Student: The target is a bacterial rhodanese domain-containing protein: MYEITPAEAKARLEAGEAKLIDVRERVEWETARIEGSELVPMGDLRQELQRLEALAEESLLVIVCHHGVRSLRVVNWLRSQGVDNCVSMAGGIERWSTQVDAAVPRY

The starting antibody Fv, numbered sequentially along each chain, is: VH: QVQLVQSGAEVKKPGSSVKVSCKASGGNFSKSDDSWVRQAPGQGLEWMGSIELGLGFENYAQKFQGRVTITADESTSTAYMELSSLRSEDTAVYYCARSYNDFFYHWGQGTLVTVSS VL: DIQMTQSPSSVSASVGDRVTITCRASQGVYGYINWYQQKPGKAPKLLIYAADNLESGVPSRFSGSGSGTDFTLTISSLQPEDFATYYCQQDGLPQTFGQGTKVEIK

Here is the predicted structure of the unmutated complex.
Amino acid sequence: MYEITPAEAKARLEAGEAKLIDVRERVEWETARIEGSELVPMGDLRQELQRLEALAEESLLVIVCHHGVRSLRVVNWLRSQGVDNCVSMAGGIERWSTQVDAAVPRY
Amino acid sequence: QVQLVQSGAEVKKPGSSVKVSCKASGGNFSKSDDSWVRQAPGQGLEWMGSIELGLGFENYAQKFQGRVTITADESTSTAYMELSSLRSEDTAVYYCARSYNDFFYHWGQGTLVTVSS
Amino acid sequence: DIQMTQSPSSVSASVGDRVTITCRASQGVYGYINWYQQKPGKAPKLLIYAADNLESGVPSRFSGSGSGTDFTLTISSLQPEDFATYYCQQDGLPQTFGQGTKVEIK
């Protein structure tokens, strides 16, 4: 399973079973973000790989970007590196805003 | 606005290789995906592969696996597609397309590669 | 791999006609469906992203819809400048394109 819906992601986060990793740029993060998410911009992922691997041992990593395309590619990459406990949030922040939490702005 | 400029047309002999470049003016290199799509005369669009530029992570269509190599040079904001063991059916226009904000591909002007004896 | 099948292969229509192009995926698409317009001698141009979102600067007569395996591009009132070939694309990995639909103006 490579993807998770925003609704299912919310349920897992509220249960303490998942961590939300946002791979967008800081300027996008400052414009709109999911409360409780951790910002790890795309260009930093190689440096953060060991830490993300350790986090994935404890929790499902839910990777998010603006629309879900880049986050899916990040999941493909993470799994190629041996980090298997990760999924992409389908539709990204955009779908989260429209389906889960309207307080998160669209941009 | 991202502008993509590709290298010029090439005429190649069967069995040789071609390397097409795609240089961006603008955009954020490390946050971009560079995809290569070709179009034979009178035919549709065919995805060849892509590279996630920030990660250096490549994906190739199965048809081209082993013949195509996509690379990038961050210092010049340039991506390259090299296709080896050329055949006459590889005659096509080769496009680069570079994503911005996930879905907003900007396309290069295309590079005609003609493979003939 | 997800295969994309477009129909019709071509359509001949008059200015003002409503044109509908369909794209069917061989299995459920977990990436996104995008639509492109390509005029002769030009690179493709993005019209619709993520099934139903209109790209900036694209006329509102273009719209997209669909989910699961069935997707549609609609031109509500065909204009002379809409003579082109249209492609759907699923942008998962590997990416795949439909075979294209040529729209000809009578």
């Amino acid at each position: 399973m490579y993807e998770i819906t925003p609704a299912e992601a919310k349920a897992r986060l509220e249960a303490g079973e998942a961590k939300l990793i946002d791979v967008r740029e800081r300027v996008e993060w400052e414009t709109a973000r999911i409360e409780g998410s951790e910002l790890v911009p795309m260009g930093d992922l190689r440096q953060e790989l060991q830490r993300l691997e350790a986090l994935a041992e404890e929790s499902l990593l839910v990777i998010v970007c603006h629309h879900g395309v880049r986050s899916l590619r990040v999941v493909n990459w993470l799994r190629s590196q041996g980090v298997d406990n990760c999924v992409s949030m389908a539709g990204g922040i955009e779908r989260w805003s429209t389906q889960v939490d309207a307080a998160v702005p669209r941009y | 606005q991202v502008q993509l400029v590709q290298s010029g047309a090439e005429v190649k002999k069967p069995g040789s290789s071609v390397k097409v470049s795609c240089k961006a003016s603008g955009g954020n290199f490390s946050k971009s995906d560079d995809s290569w799509v070709r179009q034979a005369p009178g035919q549709g669009l065919e995805w060849m592969g892509s590279i996630e530029l920030g990660l250096g992570f490549e994906n190739y269509a199965q048809k081209f696996q082993g013949r195509v190599t996509i690379t990038a040079d961050e210092s010049t904001s340039t991506a390259y597609m090299e296709l080896s063991s050329l055949r006459s059916e590889d005659t096509a226009v080769y496009y680069c397309a570079r994503s911005y904000n996930d879905f907003f591909y900007h396309w290069g002007q295309g590079t005609l590669v003609t493979v003939s004896s | 791999d997800i295969q994309m099948t477009q129909s019709p292969s071509s359509v001949s229509a008059s200015v003002g006609d409503r044109v509908t192009i369909t794209c069917r995926a061989s299995q459920g698409v977990y990436g996104y469906i995008n639509w492109y317009q390509q005029k002769p001698g030009k690179a493709p141009k993005l019209l619709i992203y993520a099934a139903d979102n209109l790209e900036s600067g694209v006329p509102s007569r273009f719209s997209g819809s669909g989910s699961g395996t069935d997707f549609t591009l609609t031109i509500s009132s065909l204009q002379p400048e809409d003579f082109a070939t249209y492609y759907c694309q699923q942008d998962g990995l590997p990416q795949t394109f439909g075979q294209g639909t040529k729209v000809e103006i009578k």

All structures and binding outcomes here are computed predictions, and none has been measured.

What happens with VH L55F?

Tutor: VH L55, in CDR-H2, rests against target M42, L45 and W77, and its backbone hydrogen-bonds to R46. Phenylalanine is strongly disfavored by the calculation, so the starting design remains the running best. No reliable binding arrangement emerges, leaving only the guess that the rigid ring fits poorly here.

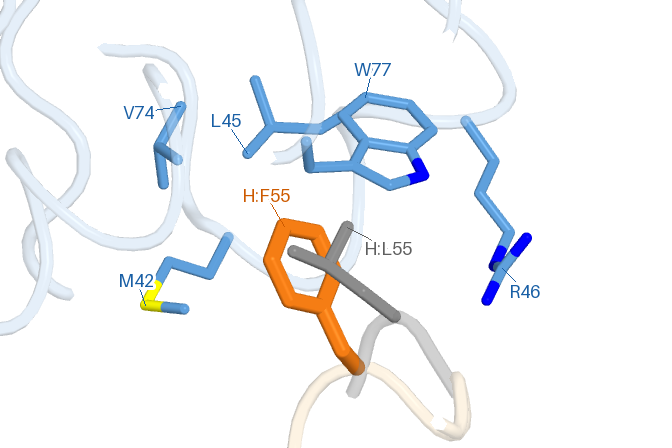
VH L55F near target M42, L45, R46 and W77, with the old side chain gray, the new one orange and target residues blue. These views use one predicted model apiece and draw its polar contacts as dashes; the discussion ignores those that don't recur across predictions.

Student: What about VH F57Q?

Tutor: VH F57, also in CDR-H2, lies against N76, W77 and S80 on a target helix. Predicted affinity is essentially unchanged, and phenylalanine stays. Glutamine keeps only the W77 contact, suggesting that the ring's other contacts are dispensable in this setting.

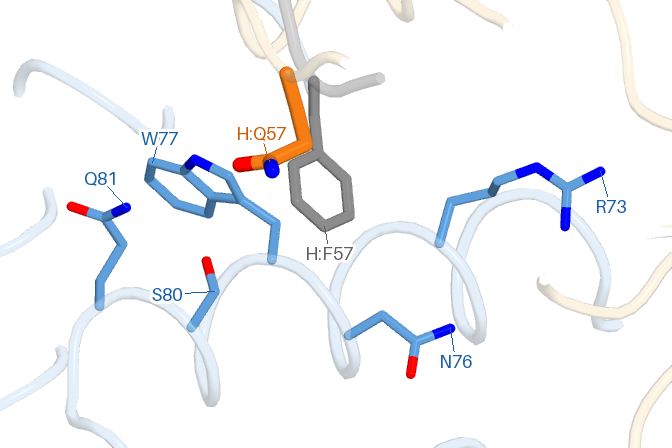
VH F57Q beside target N76, W77 and S80.

Student: And VH N101K?

Tutor: VH N101, in CDR-H3, only grazes target E28. The substitution brings a predicted gain and enters the running best. Lysine lies against target E28 and R70, and its backbone hydrogen-bonds to R70. Its greater reach probably helps, as may a positive charge near the glutamate.

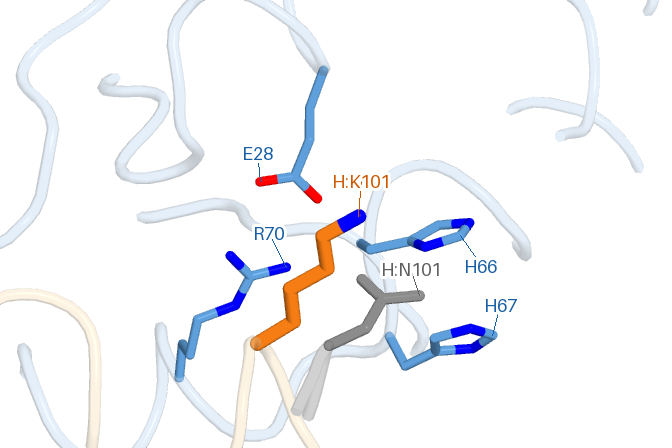
VH N101K with target E28, H66, H67 and R70.

Student: How does VH L55Q fare?

Tutor: Leucine now touches target L45 and W77, with its backbone bonded to R46. The modelled interface deteriorates, so leucine is kept. Glutamine shifts toward target M42, G43 and R46, retaining the backbone bond and adding a hydrogen bond to the G43 backbone. Contacts also rearrange elsewhere, but the new polar interactions apparently cannot replace leucine's hydrophobic fit.

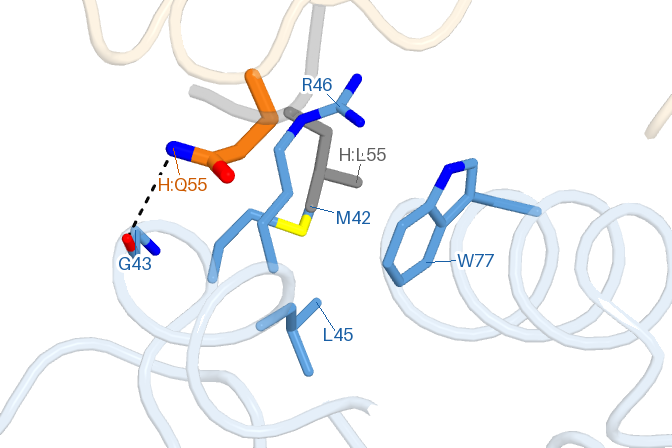
VH L55Q among target M42, G43, L45, R46 and W77.

Student: What does VH D102L do?

Tutor: VH D102, in CDR-H3, touches target H67, V69 and R70, hydrogen-bonds to the backbones of H67 and R70, and forms a salt bridge with R70. The predicted loss is large, and aspartate stays. The variant cannot be placed on the target with confidence. Leucine's side chain offers neither charge nor hydrogen bonds, so a polar anchor is probably lost.

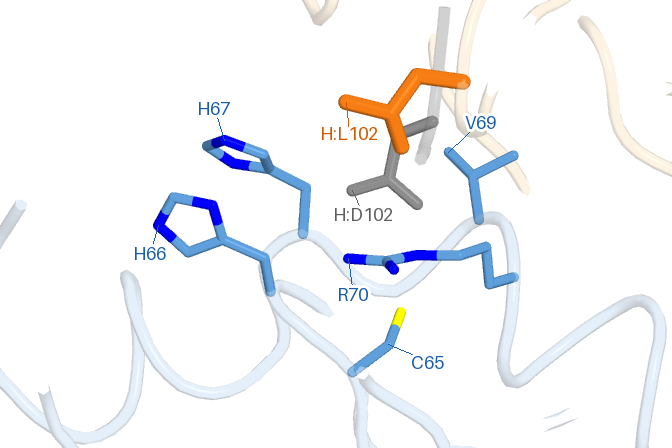
VH D102L near target H66, H67, V69 and R70.

Student: What comes of VH K31L?

Tutor: VH K31, in CDR-H1, leans on target E25 and forms a salt bridge with it. Leucine is favored by the calculation and is carried forward. It still touches E25, without the salt bridge, so the contacts do not explain the gain. Possibly the charge pair does little to repay the cost of stripping water from lysine.

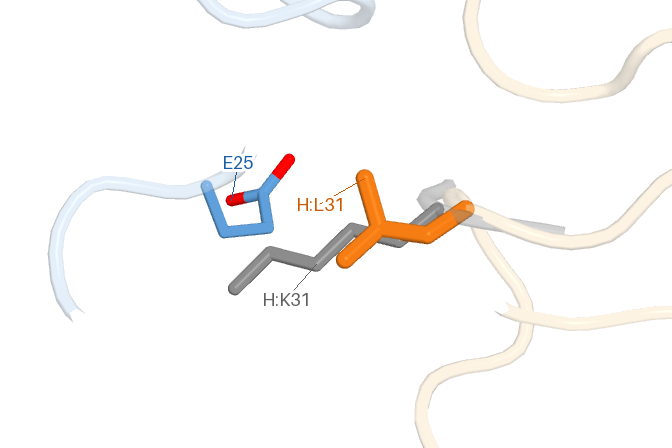
VH K31L beside target E25.

Student: How about VH F57I?

Tutor: Phenylalanine still spans target N76, W77 and S80. Isoleucine is expected to reduce affinity sharply, and the running best stands. Isoleucine touches only W77, and more distant contacts shift, with VH D102 no longer nestling against target R70. Glutamine also keeps only W77 yet is tolerated, so the trouble may be isoleucine's branching close to the backbone.

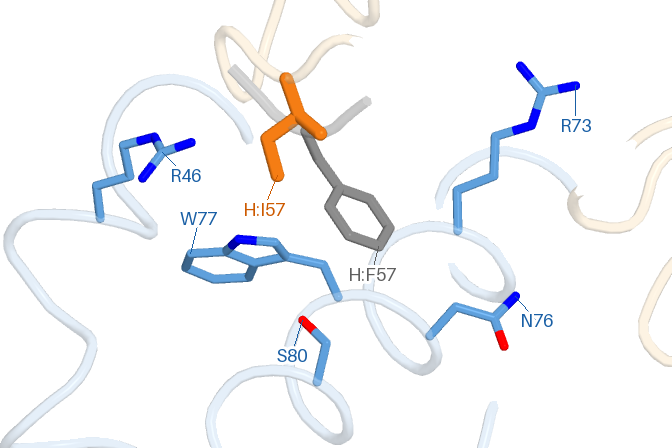
VH F57I with target N76, W77 and S80.

Student: What does VH L55F give on the present running best?

Tutor: Leucine here contacts target L45 and W77 and has its backbone bond to R46. The result is again a large predicted loss, so leucine remains. Once more there is no trustworthy model of the complex. The substitutions at VH 31 and 101 apparently do nothing to accommodate the ring.

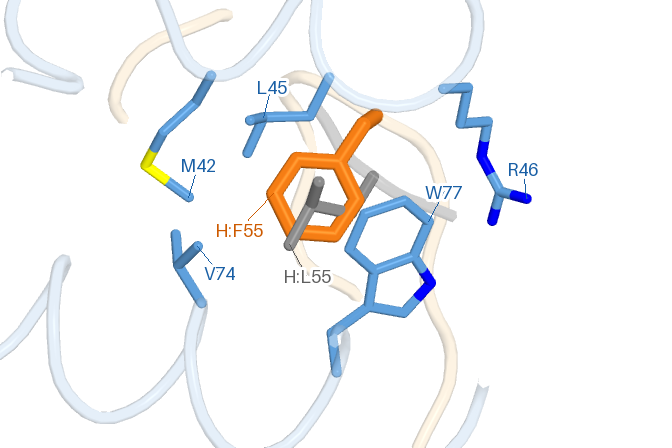
VH L55F among target M42, L45, R46, V74 and W77.

Student: And VH D33H?

Tutor: VH D33, in CDR-H1, makes a salt bridge with target R73. The modelled interface improves, and histidine joins the running best. It both hydrogen-bonds to R73 and lies against it. VH Y105 also gains a hydrogen bond to R73, and VH F103 meets target V69, although VH K101 draws away from target E28 and R70. A ring offering both surface contact and hydrogen bonding may suit R73 better than charge does.

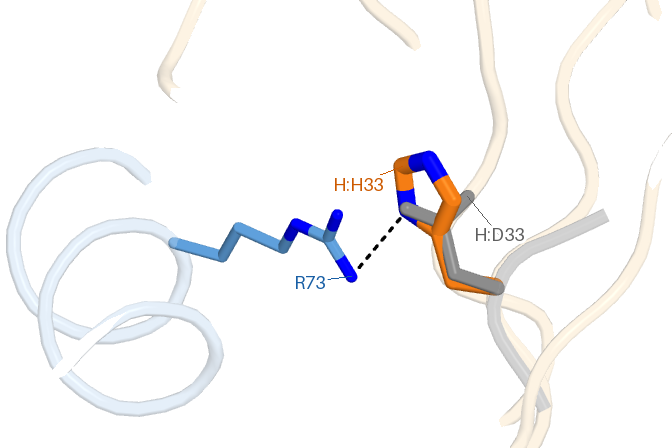
VH D33H beside target R73.

Student: What is the effect of VH L55W?

Tutor: At this stage leucine touches target W77 and bonds through its backbone to R46. Tryptophan is heavily disfavored by the calculation and is not adopted. It keeps that bond and reaches target M42, L45, R46, V74 and W77, but VH E52 loses target R73 and VH F57 loses target S80. The bulky ring may displace the rest of CDR-H2, so broader contact need not mean a better fit.

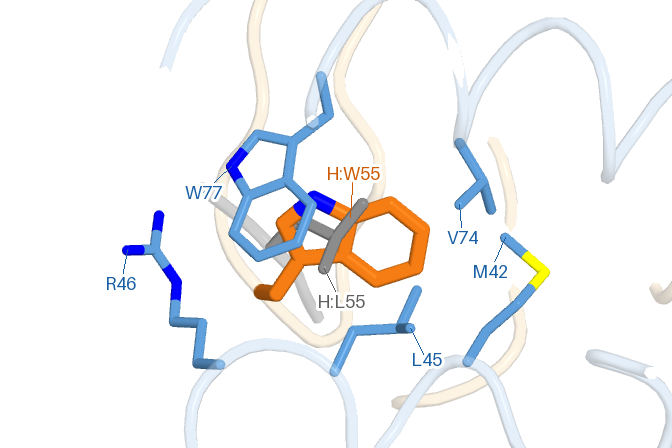
VH L55W with target M42, L45, R46, V74 and W77.

Student: What happens with VL L93H?

Tutor: VL L93, in CDR-L3, sits against target N76. The calculation shows no real preference, so leucine stays. Histidine makes the same contact, which suggests that this spot accepts either a polar or a nonpolar side chain.

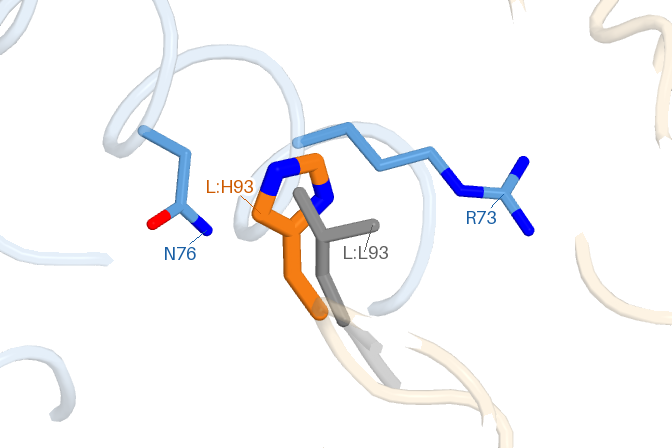
VL L93H near target R73 and N76.

Student: How does VH K101R fare?

Tutor: By now VH K101 only brushes target R70. Arginine is expected to enhance affinity, and this variant becomes the running best. The new side chain lies against target E25, E28 and R70, forming salt bridges with both glutamates, while VH Y100 gains a hydrogen bond to E25. The broad guanidinium group seems to bridge the acidic patch well enough to outweigh the like charge of R70 and hydrogen bonds lost at VH H33, L55 and D102.

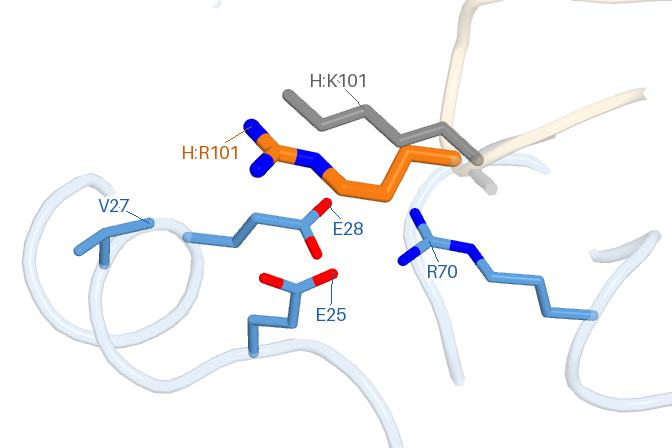
VH K101R among target E25, V27, E28 and R70.

Student: What about VL Q95Y?

Tutor: VL Q95, in CDR-L3, has no lasting contact with the target. The modelled interface deteriorates markedly, so glutamine is retained. Tyrosine just skims target R73, while among other shifts VH L55 loses target M42 and L45, and VH Y100 no longer rests on target E25. The larger residue may act indirectly, by disturbing how the loops sit together.

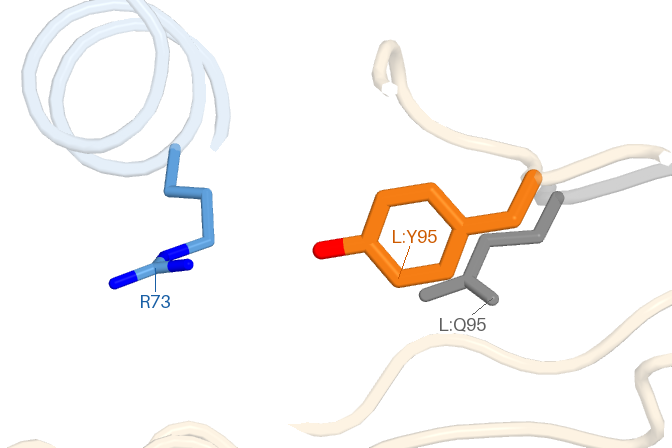
VL Q95Y near target R73.

Student: What does VH Y100D do?

Tutor: VH Y100, in CDR-H3, rests on target E25 and hydrogen-bonds to it. The substitution is a predicted loss, and tyrosine stays. Aspartate makes only glancing contact with target R70, and VH R101 loses both salt bridges. A negative charge probably sits badly near the target's glutamates and may divert the neighboring arginine.

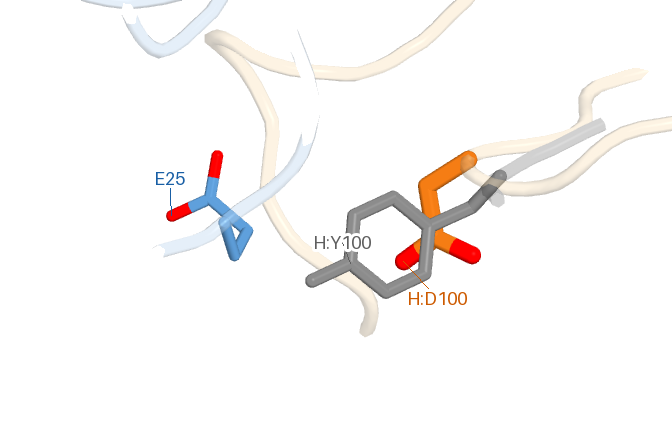
VH Y100D beside target E25.

Student: And VH F103Y?

Tutor: In the running best, this CDR-H3 phenylalanine has no consistent target contact. Tyrosine is disfavored by the calculation and is left out. It makes no consistent contact either, and the few shifts elsewhere do not explain the result.

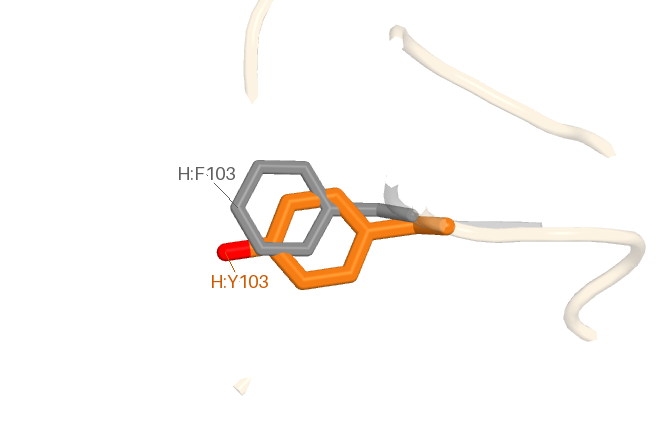
VH F103Y, with no target residue close enough to be drawn.

Student: What comes of VH L55V?

Tutor: Leucine currently touches target M42, L45 and W77. Valine is expected to reduce affinity, so the running best is unchanged. Valine keeps only M42 of these, with a backbone bond to target R46, while VH F57 slips off target N76 and S80. It is probably too short for a patch where glutamine seems too polar and the aromatic rings too bulky.

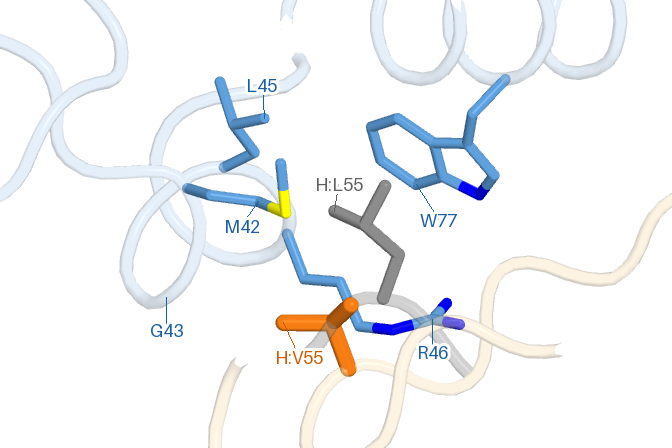
VH L55V among target M42, L45, R46 and W77.

Student: Which design is best overall?

Tutor: The one carrying VH K31L, D33H and N101R, the last reached by way of lysine. It shows a large predicted gain over the start, with a confidently modelled interface. Its sequence is: VH: QVQLVQSGAEVKKPGSSVKVSCKASGGNFSLSHDSWVRQAPGQGLEWMGSIELGLGFENYAQKFQGRVTITADESTSTAYMELSSLRSEDTAVYYCARSYRDFFYHWGQGTLVTVSS VL: DIQMTQSPSSVSASVGDRVTITCRASQGVYGYINWYQQKPGKAPKLLIYAADNLESGVPSRFSGSGSGTDFTLTISSLQPEDFATYYCQQDGLPQTFGQGTKVEIK

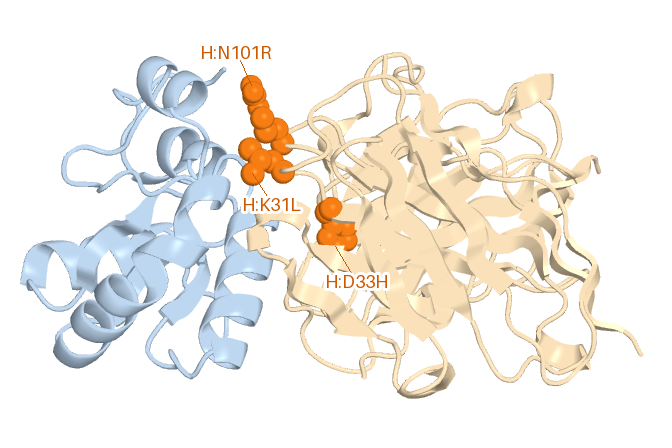
The whole final complex, with the target pale blue, the binder pale orange and side chains that differ from the start as orange spheres.

Student: What does this target want from a binder?

Tutor: At target E25 and E28, the predictions favor a long, positive side chain at VH 101, with arginine the best of those tried. Beside it, they prefer tyrosine to aspartate at VH 100. Yet not every salt bridge is worth keeping: leucine is favored over lysine at VH 31, and histidine over aspartate at VH 33.

That histidine helps surround target R73, which in the final model also hydrogen-bonds to VH S99 and Y105 and forms a salt bridge with VL D91. Aspartate is favored over leucine at VH 102, where it pairs with target R70 and hydrogen-bonds to target H66.

The hydrophobic patch of target M42, L45 and W77 is predicted to suit leucine at VH 55 better than any alternative tried. VH 57 accepts phenylalanine or glutamine against target W77, and VL 93 accepts leucine or histidine against target N76.

The predictions argue most strongly against aromatic rings at VH 55, isoleucine at VH 57, leucine at VH 102 and tyrosine at VL 95. They also favor keeping VH F103, which, like VL Q95, appears to matter even without firm contact with the target.